Designing a nanobody against an anti-sigma-factor antagonist

The target is the anti-sigma-factor antagonist from Thermincola potens: MCMLQINRAETGETVQISLSGDLDISSVNIFRRCTDDLCSDAREIHFDLSGLEFIDSTGVGALAEMVDLLEGKGYKVKFTNITDDIYEILEIIGLPQWLGEEKFYRQNE

The starting nanobody, numbered sequentially along its chain, is: QVKLQESGGGLVQPGESLTLSCAVSVRDARVFGMGWYRQAPGKQREMVASISSNGRINYLDSVKGRFTVSRDNTKNTVKLQMNSLKPEDTAIYYCNALIIRDYDLQQYWGQGTQVTVSS

Co-folded model of the target and the binder:
Amino acid sequence: MCMLQINRAETGETVQISLSGDLDISSVNIFRRCTDDLCSDAREIHFDLSGLEFIDSTGVGALAEMVDLLEGKGYKVKFTNITDDIYEILEIIGLPQWLGEEKFYRQNE
Amino acid sequence: QVKLQESGGGLVQPGESLTLSCAVSVRDARVFGMGWYRQAPGKQREMVASISSNGRINYLDSVKGRFTVSRDNTKNTVKLQMNSLKPEDTAIYYCNALIIRDYDLQQYWGQGTQVTVSS
């Protein structure tokens, strides 16, 4: 089990949030707070998933809720650097189809 | 417990319209998205239309401009207005819902309703 680590960096109107480790029931509450206190200049939230080692249906549910929350507040949301293994799990659950495939960028895209 | 109940299928002539409806009932869960898939004999099930909780709508390319998906703001009910129906639209139409329960995100399916467009 690898504890979820979150690193946030703000550049102009973009907030980059990098996830490392496992996103599951043990870590979803840590993840849910990663966009607390966003500055008023932020317009886009980019989640870099290159360090994500594991995700299950609970973790995918947390991603879905985060998109719903952020888009409801007017932010543009993207997920980047998604490994093949993680992308397969997202597809099995259906997340790219439901949220829009244009939000999901695989590694080397 | 999750229940999906479709209605509105039937037999129609080419060019006619049908409205499909699906009521989604859940306990201690939230419906994240709702939509419609269809499966014709001998073919794989395909997404026809979907609408997510944030209002995002997706359509199968071959139905764009003819089909309209909507959801009732007061209930977890999704409708599919199917106009200008063609024999190629003949299929079993399944209600589909993406539901979050205890942080767990899962897809649920109805039993299906037959739509037949006579050739």

Every structure and every effect on binding described here comes from computation, not from an experiment.

1. What happens when the nanobody's CDR3 receives the mutation p.Gln106Leu? Predicted binding is weaker, so the starting design remains the current lead. Gln106 only grazes the target's Ser57, and leucine finds no lasting contact. The loop may prefer a polar side chain here, though so marginal a contact explains little.

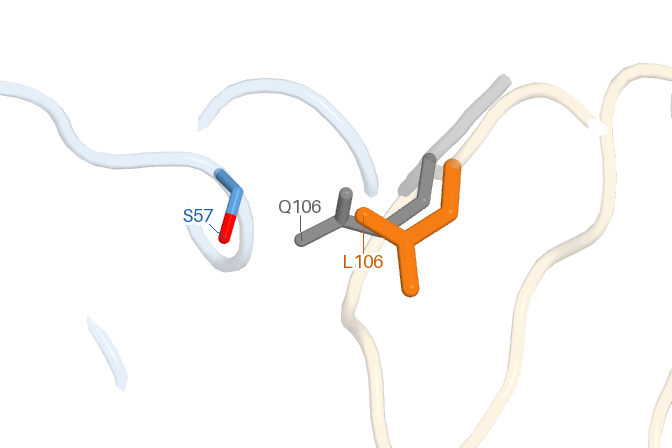
The p.Gln106Leu mutation beside target Ser57, with the old side chain gray, the new one orange and target residues blue. The close-ups each come from a single predicted structure, whose polar contacts are dashed; some don't hold up in repeat predictions, and the text doesn't count them.

2. How does a mutant fare with p.Gly33Arg in CDR1 and p.Asn96Asp, p.Tyr103Trp and p.Asp104Pro in CDR3? Computed binding goes down sharply, and no reliable pose emerges. In the current lead, Gly33 and Asn96 lie by the target's Trp98, Tyr103 contacts its Ile25, Val28, Arg32 and Thr58, and Asp104 hydrogen-bonds to its Ser57. New charges beside Trp98 or a proline constraining the loop could be responsible, but the effects cannot be separated.

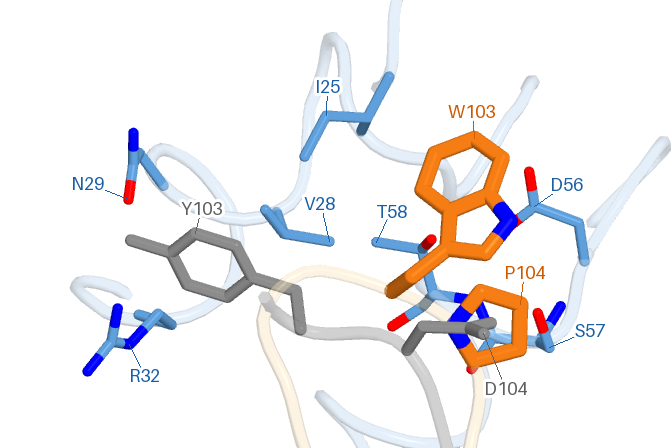
The p.Tyr103Trp and p.Asp104Pro mutations, laid onto the earlier design's pose, near target Ile25, Val28, Arg32 and Ser57.

3. What about p.Arg56Gly in CDR2 together with p.Tyr103Phe? The pair is expected to reduce affinity. Arg56 forms a salt bridge with the target's Glu102 and both packs against and hydrogen-bonds to its Leu99, all of which glycine gives up. Phenylalanine, lacking tyrosine's hydroxyl, loses the hydrogen bond to target Arg32 and keeps only the packing on Ile25. Either change could contribute.

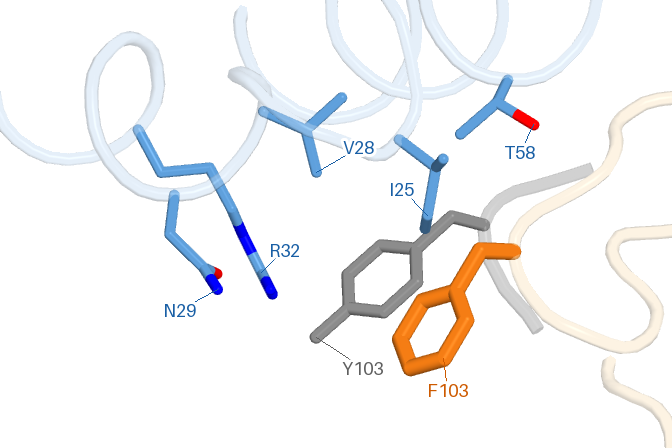
The p.Tyr103Phe mutation near target Ile25, Val28, Arg32 and Thr58.

4. How do p.Phe32His in CDR1 and p.Ser52Thr, p.Ser53Ala and p.Asn54Lys in CDR2 act together? The result is a large predicted loss, with no dependable placement of the nanobody. Phe32 normally rests on the target's Ala64, Asp68 and Leu99, while Ser53 and Asn54 hydrogen-bond to its Asp68 and Glu71. Making the ring more polar while altering both hydrogen-bonding partners may disturb this patch too much.

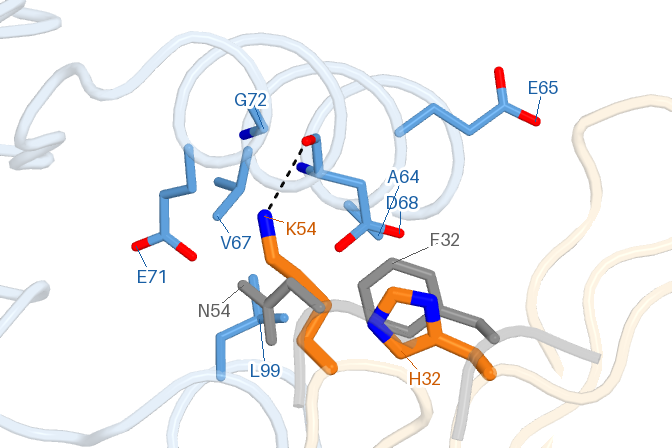
The p.Phe32His and p.Asn54Lys mutations near target Ala64, Asp68, Glu71 and Leu99.

5. What does p.Ser52Thr do alone? It is expected to enhance affinity, and this mutant becomes the current lead. Serine has no stable contact, whereas threonine packs against the target's Trp98, probably helped by its extra methyl group. The nanobody's framework Met47 also settles against target Gln97 and Trp98, although Tyr103 leaves target Thr58. A helpful mutation can thus sit unnoticed in an unfavorable combination.

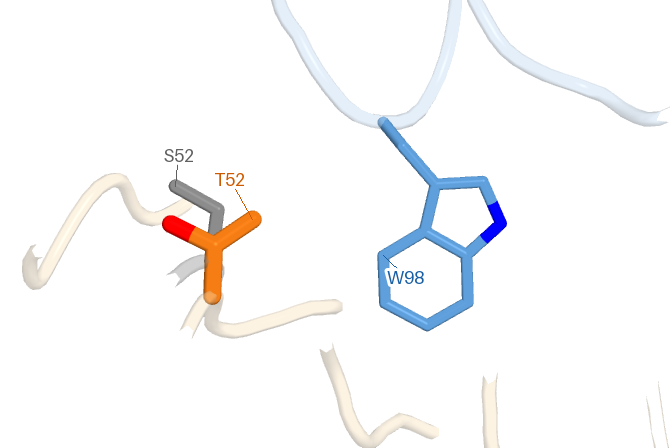
The p.Ser52Thr mutation beside target Trp98.

6. What follows from reversing a CDR3 charge with p.Asp104Lys? Computed binding goes down. Aspartate hydrogen-bonds to the target's Ser57, while lysine merely lies against it, and elsewhere the nanobody's Arg30 loses its salt bridge to target Asp68. The serine seems better served by a hydrogen-bond acceptor.

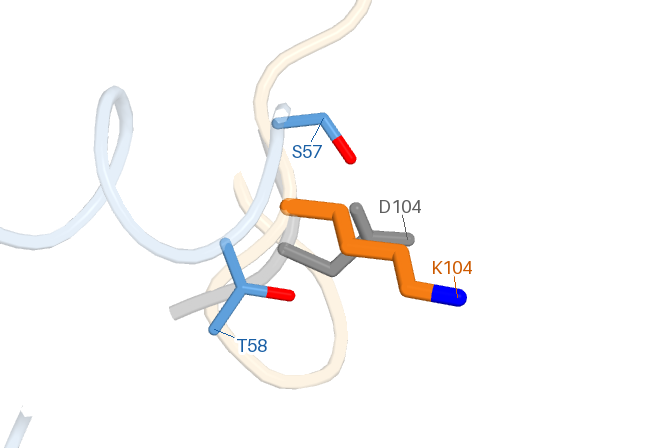
The p.Asp104Lys mutation near target Ser57 and Thr58.

7. How does the interface respond to p.Gly33Thr with p.Ser50Asp in CDR2? The mutant is predicted to be strongly deleterious, and its pose is uncertain. Gly33 brushes the target's Trp98, and Ser50 packs against it. Threonine may crowd a tight spot, or aspartate may pay a price for burying its charge by the aromatic ring.

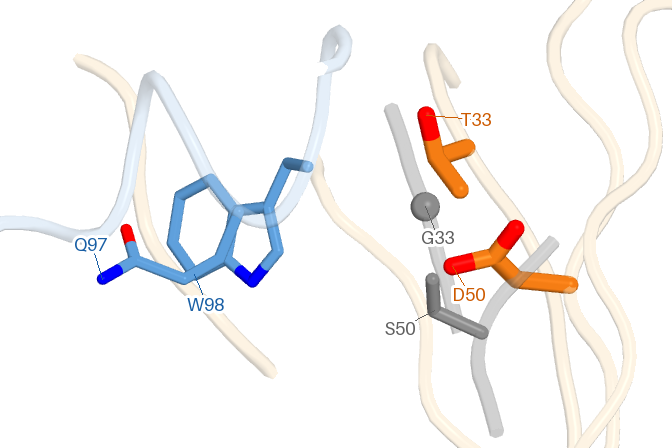
The p.Gly33Thr and p.Ser50Asp mutations near target Gln97 and Trp98.

8. Does it matter if p.Thr52Val swaps a hydroxyl for a methyl group? The mutation is predicted to be neutral, and the current lead keeps threonine. Valine packs on the target's Trp98 as threonine does, and the nanobody's Asn54 adds a backbone hydrogen bond to target Asp68. Since both residues are branched and similar in size, shape probably counts for more here than polarity.

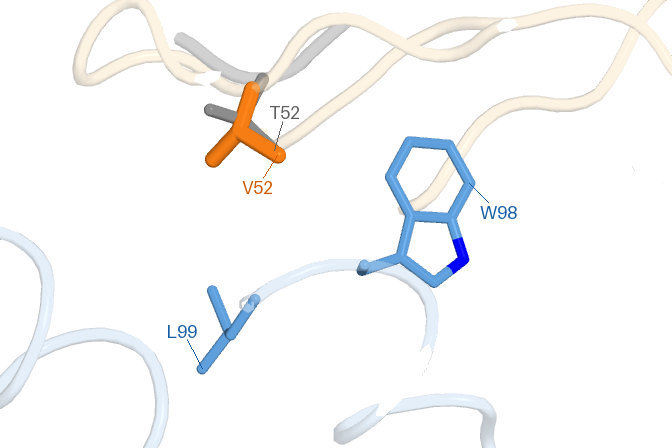
The p.Thr52Val mutation near target Trp98 and Leu99.

9. What if p.Tyr103Asp replaces a ring with a short acid? Predicted binding stays about the same, and the mutation is not carried forward. In the current lead, tyrosine packs against the target's Arg32 and hydrogen-bonds to it. Aspartate makes a salt bridge there instead, but also approaches the target's negative Glu65. Attraction and repulsion may cancel, and the ring appears dispensable.

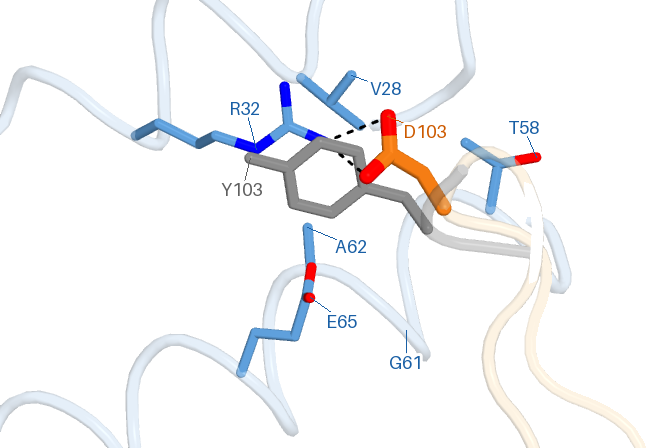
The p.Tyr103Asp mutation near target Arg32 and Glu65.

10. What comes of combining p.Met34Leu in CDR1 with p.Asn54Ala, p.Tyr103Gly and p.Asp104Glu? Predicted binding is stronger, and all four enter the current lead. Leu34, like methionine, hardly reaches the target's Trp98. Ala54 still packs on target Asp68 without asparagine's hydrogen bond, and Gly103 only skims target Arg32 and Thr58. The longer Glu104 keeps the hydrogen bond to target Ser57 and adds packing. That fit or a more flexible loop may help, but no single mutation can take the credit.

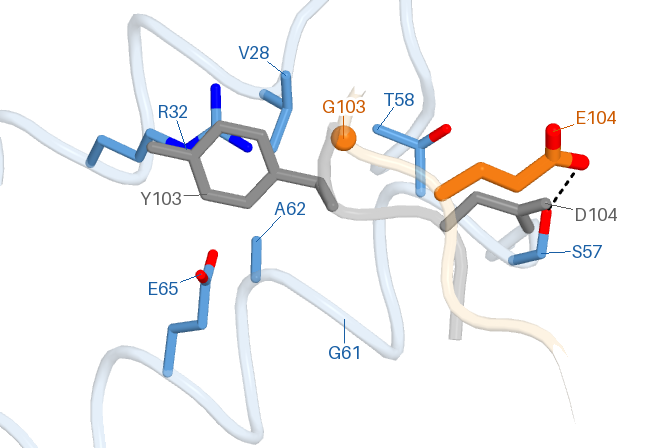
The p.Tyr103Gly and p.Asp104Glu mutations near target Arg32, Ser57 and Thr58.

11. Where do p.Arg30Ala in CDR1, p.Ser50His and p.Arg56Tyr in CDR2, and p.Leu98Asn in CDR3 take the design? Computed binding falls steeply, leaving no trustworthy pose. In the current lead, Arg30 pairs with the target's Glu65, and Arg56 with its Glu71 and Glu102. The mutant removes both charges and puts a bulkier histidine and a polar asparagine where Ser50 and Leu98 pack on target Trp98. Several of these changes could plausibly do harm.

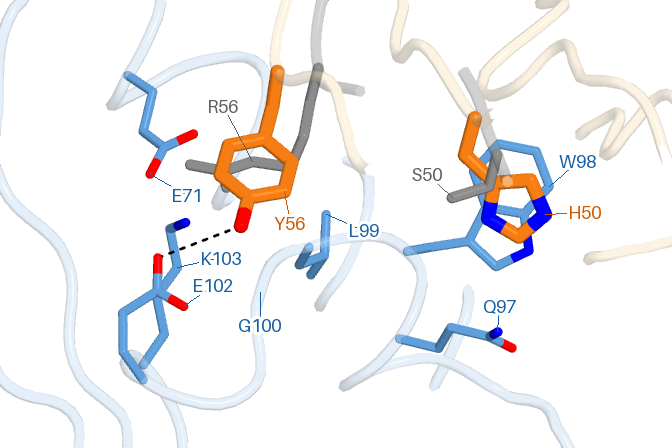
The p.Arg56Tyr and p.Ser50His mutations near target Glu71, Trp98, Leu99 and Glu102.

12. What is the effect of p.Ser50Leu by itself? There is no clear predicted change, so serine stays. Leucine keeps the contact with the target's Trp98 and extends to its Gln97, but the nanobody's Met47 loses its packing on both. One nonpolar side chain apparently just takes over from another.

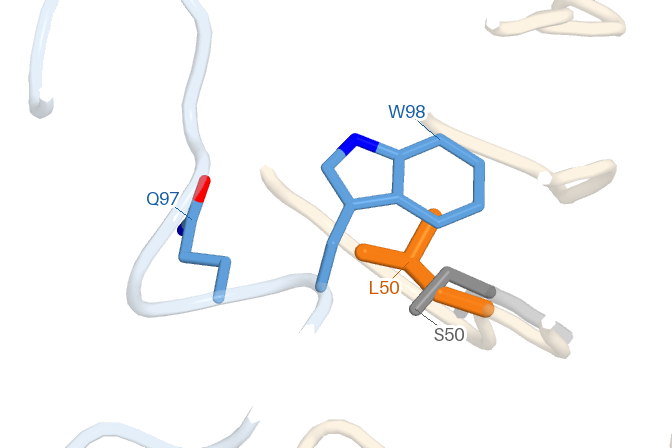
The p.Ser50Leu mutation beside target Gln97 and Trp98.

13. How does p.Gly103Tyr perform alongside p.Gln107Ser in CDR3? This mutant is expected to reduce affinity. The restored tyrosine packs on the target's Ile25, Val28 and Arg32 and hydrogen-bonds to the arginine. The short serine, however, loses glutamine's hydrogen bond to the backbone of target Ile93, and the nanobody's Leu105 slips off target Val60. Whichever mutation is responsible, the new contacts seem not to repay those lost.

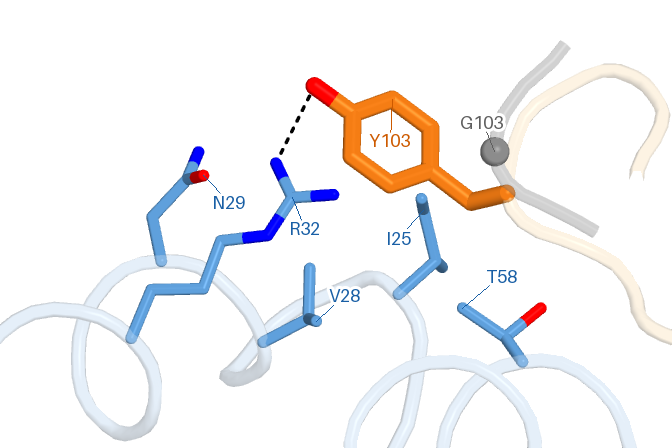
The p.Gly103Tyr mutation near target Ile25, Val28 and Arg32.

14. What results from p.Gly33Ala and p.Leu34Ile in CDR1 with p.Ile100Tyr and p.Glu104Lys in CDR3? A large predicted loss follows, and the binding mode cannot be resolved. Beforehand, Gly33 and Leu34 graze the target's Trp98, Ile100 packs on its Glu65, and Glu104 hydrogen-bonds to its Ser57. Lysine at 104 is already predicted to be deleterious alone. This is also another poor result for replacing Gly33, though always in company with other mutations.

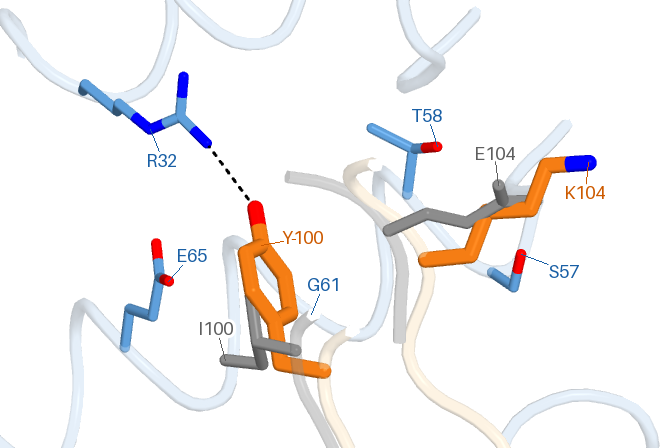
The p.Ile100Tyr and p.Glu104Lys mutations near target Ser57 and Glu65.

15. What happens in CDR1 with p.Arg30Ser and p.Phe32Trp? The pair is predicted to be beneficial and joins the current lead. Serine gives up arginine's salt bridge to the target's Glu65. Tryptophan keeps phenylalanine's packing on target Ala64 and Leu99, reaches target Trp98 and hydrogen-bonds to target Asp68. A larger ring with an NH donor plausibly suits this partly nonpolar, partly acidic patch, although neither mutation is tested alone.

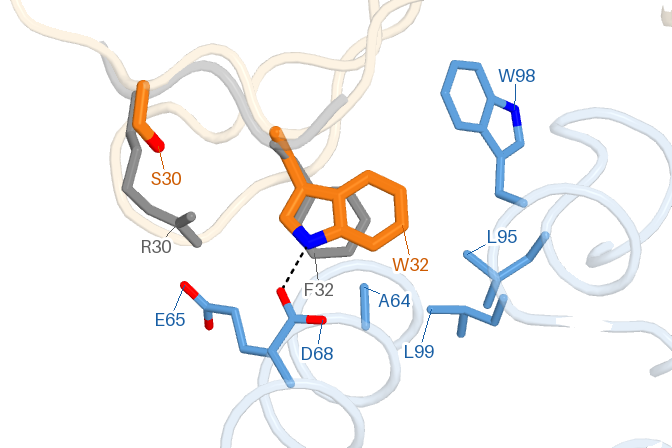
The p.Phe32Trp and p.Arg30Ser mutations near target Ala64, Glu65, Asp68, Trp98 and Leu99.

16. Does p.Ala29Gly, also in CDR1, make a difference? Computed binding is essentially unchanged, and alanine is retained. Neither residue has a lasting contact with the target, so removing the methyl group probably matters little to the interface.

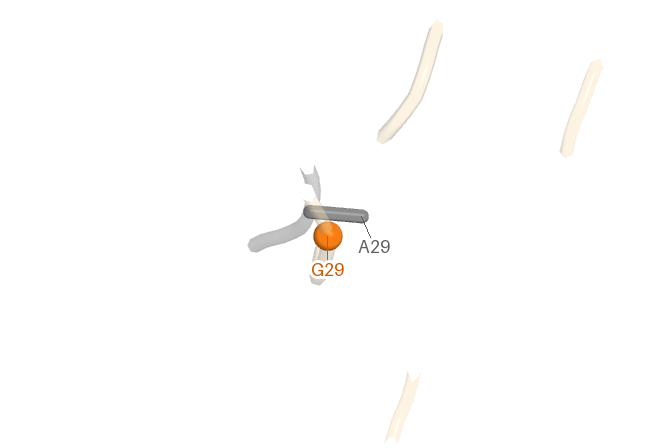
The p.Ala29Gly mutation, with no target residue near enough to be drawn.

17. How do the conservative swaps p.Ile51Leu and p.Arg56Lys in CDR2 and p.Leu98Phe and p.Leu105Val in CDR3 add up? Predicted binding is much weaker. Leu51 and Phe98 keep their predecessors' contacts. Lys56 stays on the target's Leu99 and near its positive Lys103, but loses the hydrogen bond to the Leu99 backbone and the salt bridges to Glu71 and Glu102. Val105 touches target Val60, giving up leucine's packing on Gly61 and Ile93 and its backbone hydrogen bond with Ser57. These losses probably outweigh contacts gained elsewhere, between Trp32 and target Asp68 and between Gln107 and target Ile93.

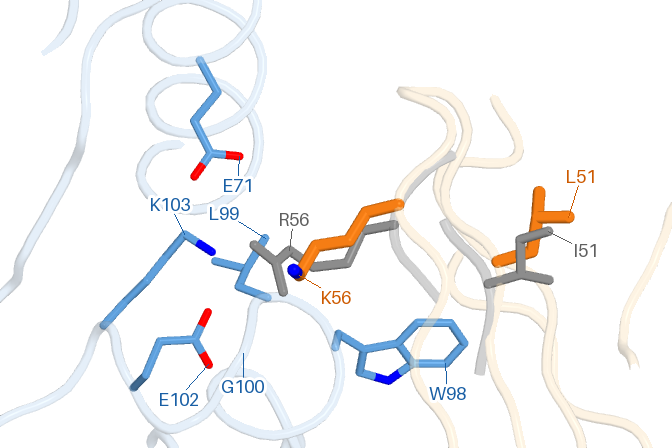
The p.Arg56Lys and p.Ile51Leu mutations near target Glu71, Trp98, Leu99 and Glu102.

18. What does CDR3 make of p.Leu98Ile with p.Gln107Asp? The outcome is a predicted loss, and the current lead stands. Leucine spans the target's Ile93 and Trp98, whereas isoleucine reaches only Trp98. Gln107, which in this lead just brushes target Ile92 and Ile93, becomes an aspartate pressed against Ile93. Poorer packing or a charge on a nonpolar surface could account for the result.

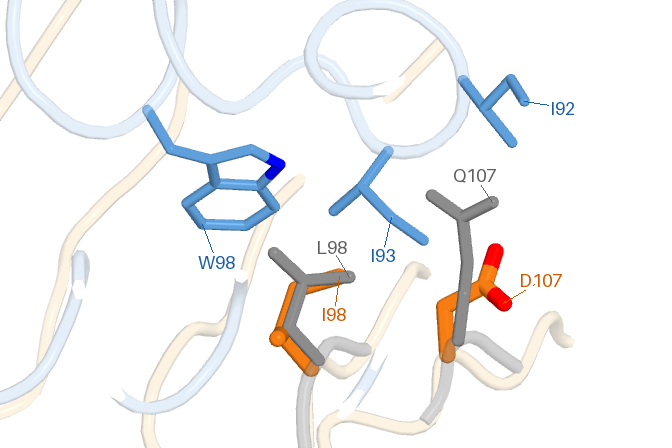
The p.Leu98Ile and p.Gln107Asp mutations near target Ile92, Ile93 and Trp98.

The best design overall is mutant 15, which carries p.Arg30Ser, p.Phe32Trp, p.Met34Leu, p.Ser52Thr, p.Asn54Ala, p.Tyr103Gly and p.Asp104Glu. Its interface is modelled with confidence, and its predicted binding is far stronger than that of the starting nanobody.

Its sequence is: QVKLQESGGGLVQPGESLTLSCAVSVRDASVWGLGWYRQAPGKQREMVASITSAGRINYLDSVKGRFTVSRDNTKNTVKLQMNSLKPEDTAIYYCNALIIRDGELQQYWGQGTQVTVSS

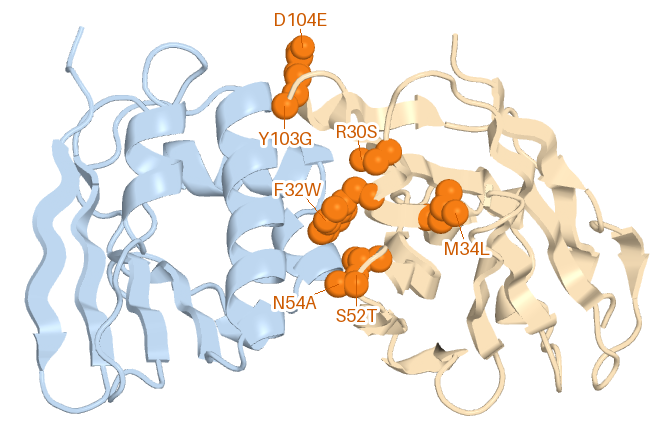
The whole final complex, with the target pale blue, the nanobody pale orange and side chains that differ from the start as orange spheres.

What does this target want from a binder? The predictions favor close, uncharged packing around its Trp98, supplied by the nanobody's Trp32, Met47, Ser50 and Leu98. A small branched residue at nanobody position 52 also helps, although its own contact is not evident in the final model. At position 32, the favored design has a large ring that covers target Ala64 and Leu99 and donates a hydrogen bond to Asp68.

Around that center, the predictions favor keeping Arg56 to bridge target Glu71 and Glu102, and an acidic side chain at 104 for target Ser57. Leu105 bonds to the Ser57 backbone and packs on target Gly61 and Ile93. Asn58, which bonds to the backbone of target Gln97 and Trp98, and Ile100, which rests on target Glu65, complete the interface, though neither is probed alone. Arg30 and Tyr103 appear dispensable.

The clearest changes to avoid are lysine at 104 and leucine at 106, each predicted to be deleterious by itself. More tentatively, since the evidence comes from combined mutations, the predictions disfavor replacing Gly33, Arg56, Leu98 or Gln107, shortening Leu105, and placing new charges against the target's Trp98 or Ile93.